# Fitting a minibinder to a thioesterase-like protein

The surface this binder covers is mostly helical, with an exposed tryptophan, several glutamates and a neighboring loop that offers a leucine and a proline. It belongs to a thioesterase-like superfamily protein from Neisseria musculi.

Target sequence: MTRIPIRNYHLDGYGHVNNARYLEFFEEARWNFFGQHRLLPLPEGIILVVARIDIRYLSAAREGQTLAVDTRVRAASERRVMLEQTARCAENGRAAAQAAVTLASVCAESGAAADLPFEFAALLSRQLYRQPAAQACADNKTI

The binder has 65 residues and meets this surface with three strands and a loop.

Starting sequence: MESEVELLSKDFAMFMAVEDGEVFSAKLRREGGRWRMRPFHGMNPAIARRLYPVAMRRLAEALRR

Predicted complex (target, then binder):
Amino acid sequence: MTRIPIRNYHLDGYGHVNNARYLEFFEEARWNFFGQHRLLPLPEGIILVVARIDIRYLSAAREGQTLAVDTRVRAASERRVMLEQTARCAENGRAAAQAAVTLASVCAESGAAADLPFEFAALLSRQLYRQPAAQACADNKTI
Amino acid sequence: MESEVELLSKDFAMFMAVEDGEVFSAKLRREGGRWRMRPFHGMNPAIARRLYPVAMRRLAEALRR
Repeated sequence: MTRIPIRNYHLDGYGHVNNARYLEFFEEARWNFFGQHRLLPLPEGIILVVARIDIRYLSAAREGQTLAVDTRVRAASERRVMLEQTARCAENGRAAAQAAVTLASVCAESGAAADLPFEFAALLSRQLYRQPAAQACADNKTI
Repeated sequence: MESEVELLSKDFAMFMAVEDGEVFSAKLRREGGRWRMRPFHGMNPAIARRLYPVAMRRLAEALRR
């Protein structure tokens, strides 16, 4: 888990954390996640690039608060790693932002799609999200 | 405290340290023949100043491998 104390240089003109800063916080958290789970270095000749971020801004964060960023693997295959990342205010427990992040495996030299080696995909599979059963949240059904 | 540097290319590395269960990390980049440390947001300036010599020592070790 990555902890980010909010400073004045994170803020927009309204005194809220700038929306673009969350992408930086999530990047930091991804590096920390890969490092702590011994997923670095990446396989020879491979990089993981962000192919998509689907982000929701849920509440404002302000100077003096600390964001706790959680990173979870939701799926892994030969070509893609899908992560869920949540930045949560440590002081009040409110989610500030949540993102679905798709990482694509590409050849570092050419930029073309490249398969992850089997051994690396197996390491990622060990990191698959383990949802607490008591918090299996229904989506908001129509009724 | 545990710490390490992972070389990712000849000019780019990751530094990570763990203190009291908290992770502090920075990018290390070689620019103009010199290595520079670029802390991520979780590493405030006081922590960055304290960890800089640790990061450079681990980097030197990693470069010798």

Every structure and effect on binding here is a computer's judgment of the interface, not a measurement. Each mutant makes one edit to the best binder so far, called the incumbent, and is compared with it.

## The strands facing the target helix

Q: Binder M14, on the second strand, rests against target W31. What does M14F do?

A: It brings a large predicted gain, and the mutant becomes the incumbent. The phenylalanine keeps the contact with target W31 and also reaches target L40, while binder K27 now touches the tryptophan too. The ring probably fills the space between two hydrophobic target side chains better than methionine does.

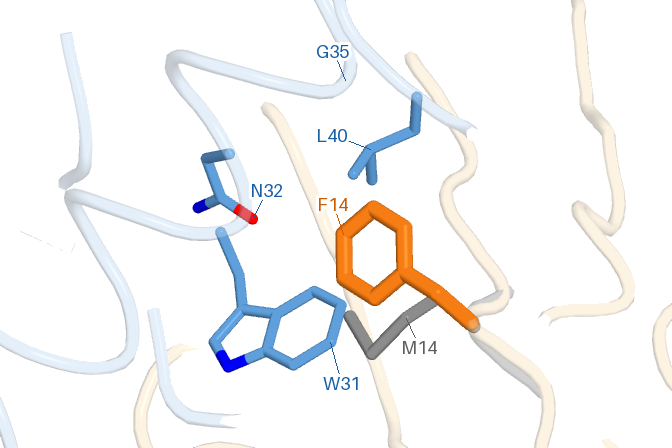
M14F beside target W31, N32, G35 and L40, with the old side chain in gray, the new one in orange and target residues in blue. Dashes in these pictures mark polar contacts in a single prediction; the discussion ignores those that don't recur across predictions.

Q: Binder F12, on the same strand, also lies against target W31. How does F12I fare?

A: It ranks far worse, and the incumbent stays. The mutant cannot be placed reliably on the target, so its contacts are unknown. A short, branched side chain may be a poor substitute for a flat ring against tryptophan.

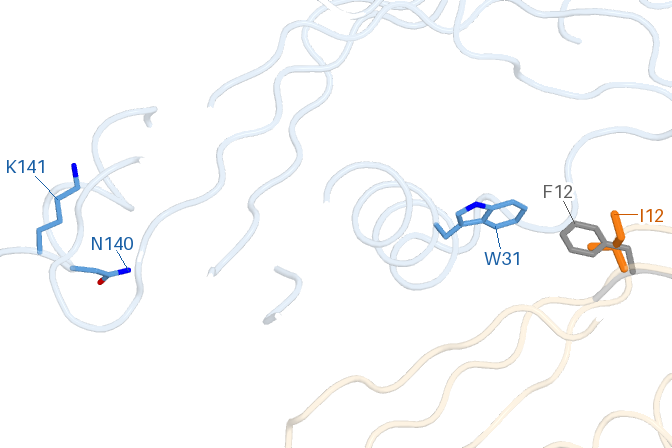
F12I with target W31, N140 and K141.

Q: On the third strand, binder K27 forms a salt bridge with target E27 and touches target W31. What follows from K27N?

A: Predicted affinity decreases sharply, and no dependable binding arrangement emerges. Asparagine is neutral and shorter than lysine, so it presumably gives up both the charge pairing and the reach.

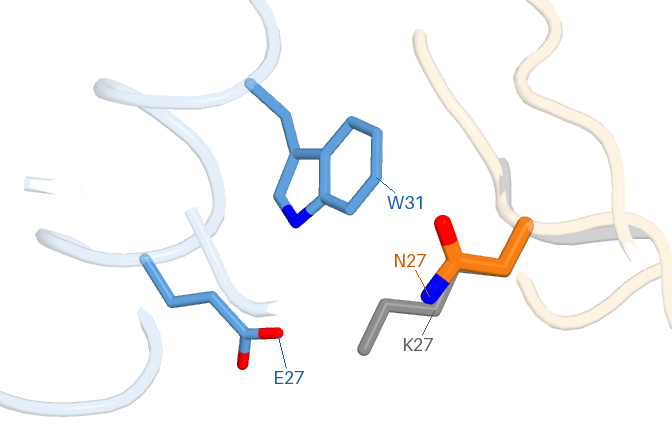
K27N laid onto the earlier design's pose, near target E27 and W31.

Q: In the incumbent, binder M16 on the second strand sits against target G35 and Q36. What happens with M16F?

A: The edit is predicted to diminish binding greatly, and it leaves the binder's position uncertain. Glycine has no side chain, so the binder approaches the helix backbone here. A flexible methionine may fit where a rigid ring cannot.

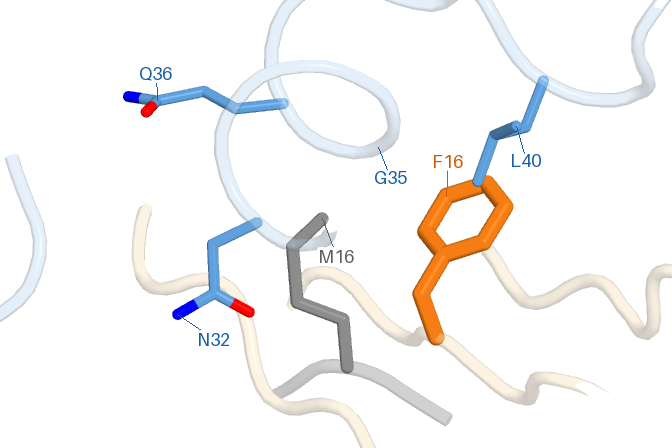
M16F with target N32, G35, Q36 and L40.

Q: Back at binder F12, next to target W31, what is the effect of F12L?

A: It is a large predicted loss, with no trustworthy model of the complex. Leucine and isoleucine are both hydrophobic but branch differently, and neither replaces phenylalanine. This suggests that the position needs the size or flat face of an aromatic ring.

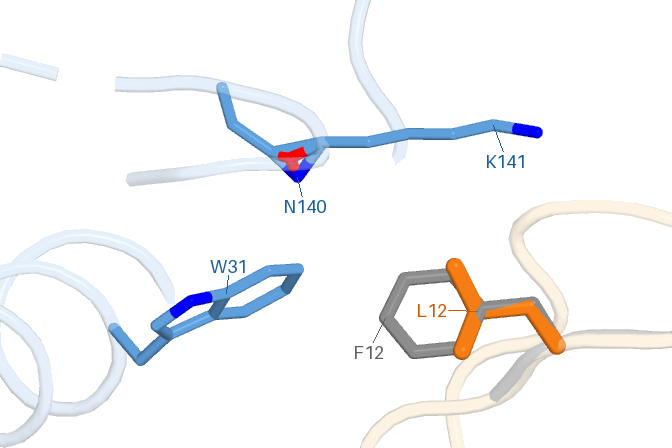
F12L overlaid on the earlier design's pose, with target W31, N140 and K141.

## The binder loop and nearby strand positions

Q: Binder F40 extends from a loop to lie against target E27, E28 and W31. How does F40N compare?

A: It is expected to hurt badly, and the way the mutant would bind is unresolved. A small polar amide probably cannot cover the tryptophan and the carbon stems of the glutamates as the ring does.

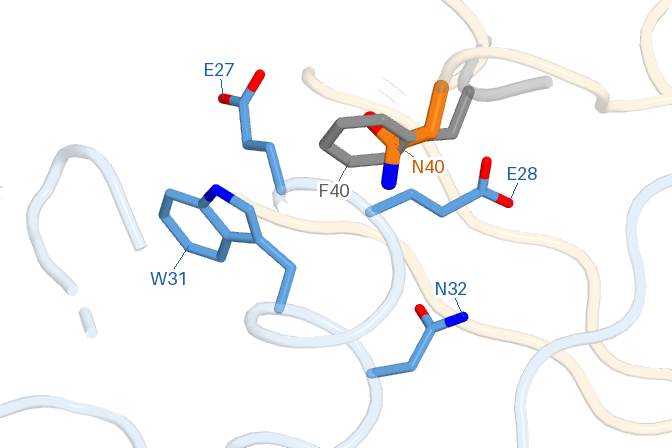
F40N placed on the earlier design's pose, with target E27, E28, W31 and N32.

Q: Binder S25, on the third strand, makes a hydrogen bond to target N32. What comes of S25Y?

A: The mutant ranks far worse and has no reliable placement. Tyrosine also has a hydroxyl, but carries it at the far end of a bulky ring, which likely breaks the short-range bond and crowds the helix.

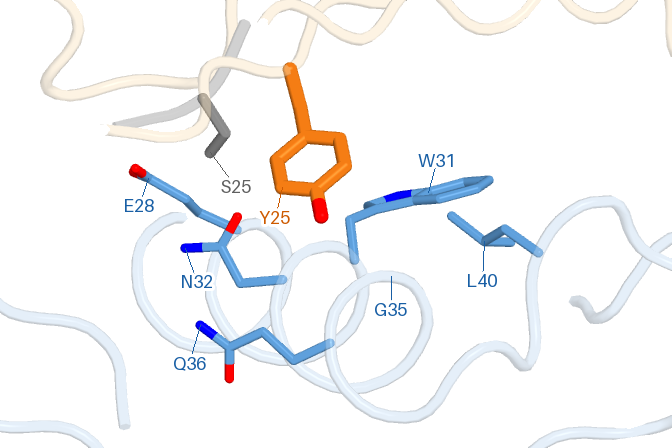
S25Y among target E28, W31, N32, G35, Q36 and L40.

Q: Binder N44, in a loop, only grazes target R7. What does N44S do?

A: Predicted affinity increases, and the new incumbent carries M14F+N44S. Serine makes the same glancing approach to target R7, so the contacts do not explain the gain.

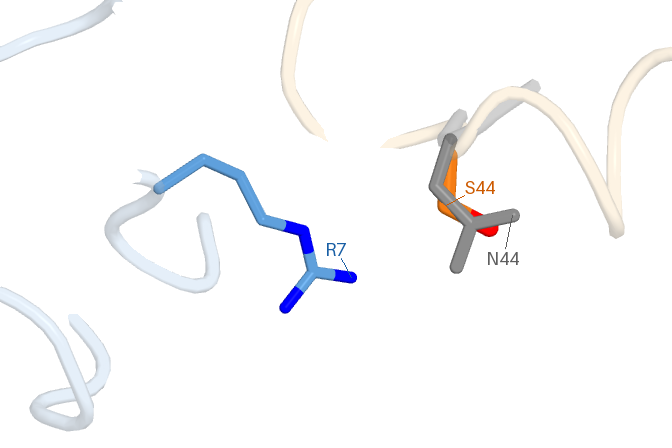
N44S next to target R7.

Q: Binder F14 spans target W31 and L40. Where does F14I leave the design?

A: The result is a large predicted loss, so phenylalanine stays. Isoleucine still meets target W31 but misses target L40. Binder M16 also loses target Q36, and binder K27 loses target W31. Of the three residues seen at position 14, only phenylalanine reaches the leucine, which supports the idea that this bridging matters.

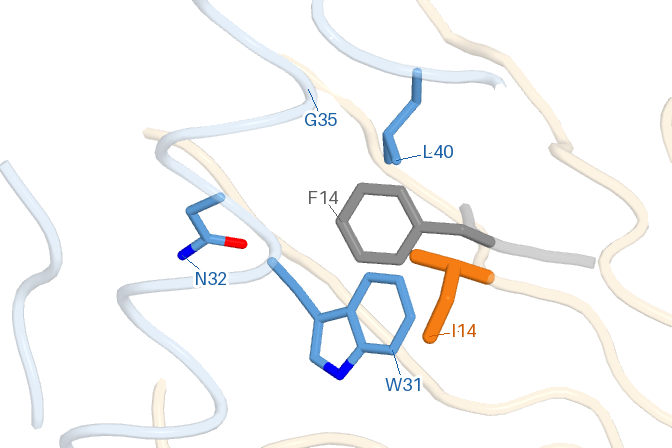
F14I with target W31, N32, G35 and L40.

Q: The ring of binder F40 covers target E27, E28 and W31. What happens when F40Y adds a hydroxyl?

A: The mutant ranks worse. Tyrosine keeps those contacts and adds a hydrogen bond to target W31, but binder K27 loses both its salt bridge to target E27 and its contact with the tryptophan. The new bond seems not to repay the disturbance next door.

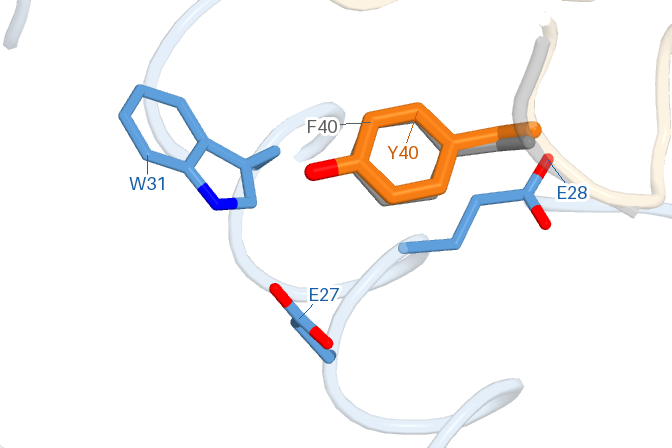
F40Y against target E27, E28 and W31.

## The rim and the center

Q: Binder E4, on the first strand, just brushes target G35 and R38. How does E4Q fare?

A: Predicted binding is about the same, and the edit is not kept. Glutamine skims only target G35, and binder K27 loses its contact with target W31. Neither that contact nor the negative charge at binder position 4 appears to contribute much.

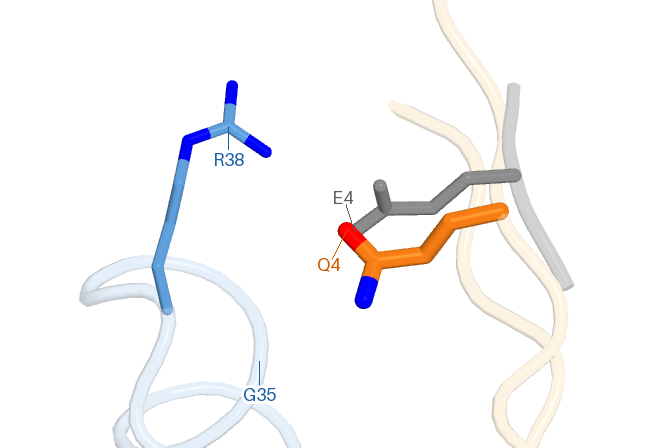
E4Q near target G35 and R38.

Q: With N44S now in place, binder F40 still lies against target E27, E28 and W31. What does F40N do in this setting?

A: Once more it is predicted to diminish binding greatly. This time the contacts can be read, and asparagine touches only target E28. Losing the cover over target W31 and E27 is the likely cost.

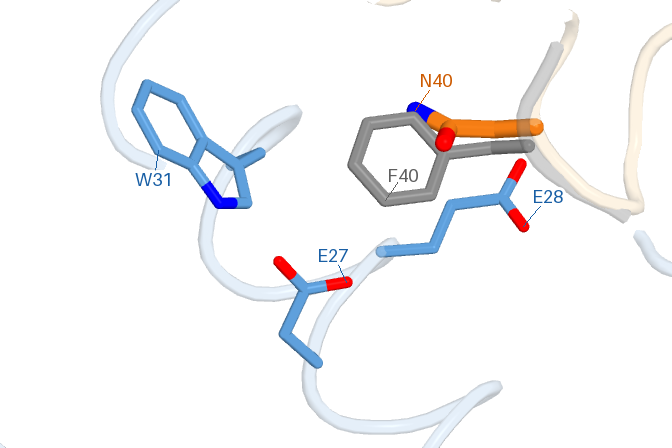
F40N with target E27, E28 and W31.

Q: Binder K27 pairs with target E27 and leans on target W31. What is the effect of K27P?

A: It is expected to hurt. Proline makes no lasting contact with the target, and binder F40 loses touch with target E27. Proline tends to suit strands poorly, but since asparagine also ranks below lysine here, the missing salt bridge is a plausible shared cause.

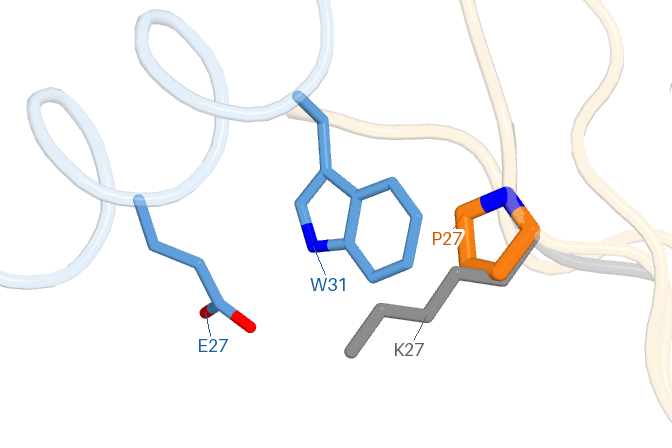
K27P beside target E27 and W31.

Q: Binder M16 lies along target G35 and Q36. How does M16L compare?

A: The two rank about equally, and methionine stays. Leucine keeps those contacts and adds target N32. Taken with M16F, this suggests room for a medium-sized aliphatic side chain but not a phenyl ring.

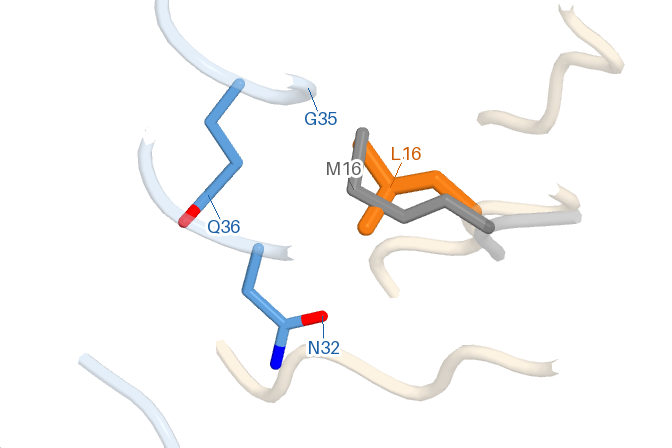
M16L with target N32, G35 and Q36.

Q: Binder E4 sits at the fringe of target G35 and R38. What follows when E4R reverses its charge?

A: Predicted affinity is essentially unchanged, and the incumbent stands. Arginine makes a hydrogen bond to the backbone of target G35 and rests against target R38, bringing positive charges close together. These effects may cancel, or, as E4Q suggests, the position may matter little.

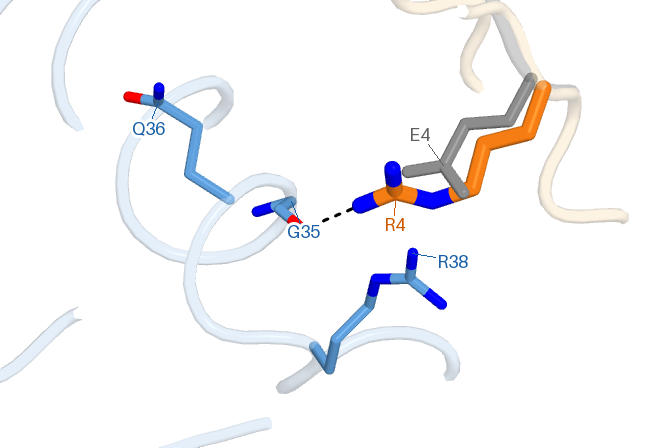
E4R near target G35, Q36 and R38.

Q: Binder E22, on the third strand, lies against target R3 and forms a salt bridge with it. What does E22R do?

A: There is no clear predicted gain or loss, so glutamate stays. The salt bridge gives way to a like-charge approach to target R3, and binder K27 loses its contact with target W31. This charge pair may be worth little because water screens it at the edge of the interface.

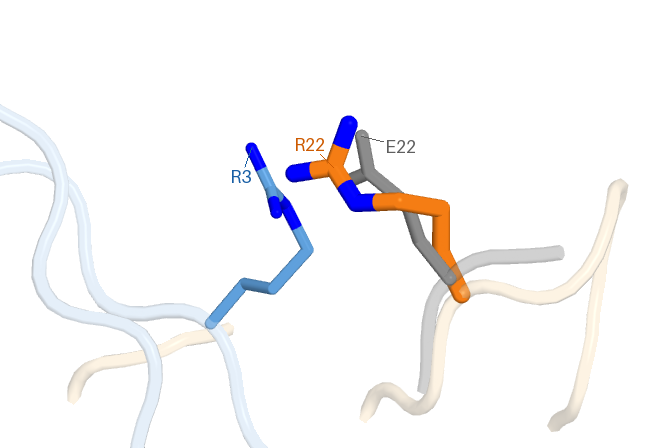
E22R next to target R3.

## The whole interface

The best design is M14F+N44S, which ranks far better than the start and has a confidently predicted interface.

Final sequence: MESEVELLSKDFAFFMAVEDGEVFSAKLRREGGRWRMRPFHGMSPAIARRLYPVAMRRLAEALRR

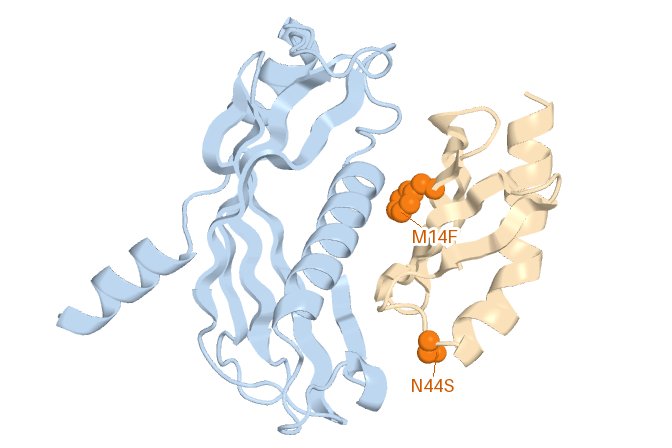
The final complex, with the target in pale blue, the binder in pale orange and the side chains changed by M14F+N44S as orange spheres.

The predictions favor a binder that surrounds target W31 with phenylalanines at positions 12, 14 and 40, with the ring at 14 also reaching target L40. Around this core they favor lysine at binder position 27 to pair with target E27, a small serine at 25 to bond with target N32, and methionine or leucine at 16 over target G35. Serine is preferred to asparagine at binder position 44, for no evident reason.

Binder H41 makes modelled hydrogen bonds to target H10 and E24, and both it and binder G42 form backbone hydrogen bonds to target E28, but their importance is untested. The charges at binder positions 4 and 22 appear free to vary.

The predictions argue against replacing the core rings with aliphatic or small polar side chains, putting bulky rings at binder positions 16 or 25, and giving up the salt bridge from binder K27, whether directly or through a tyrosine at position 40.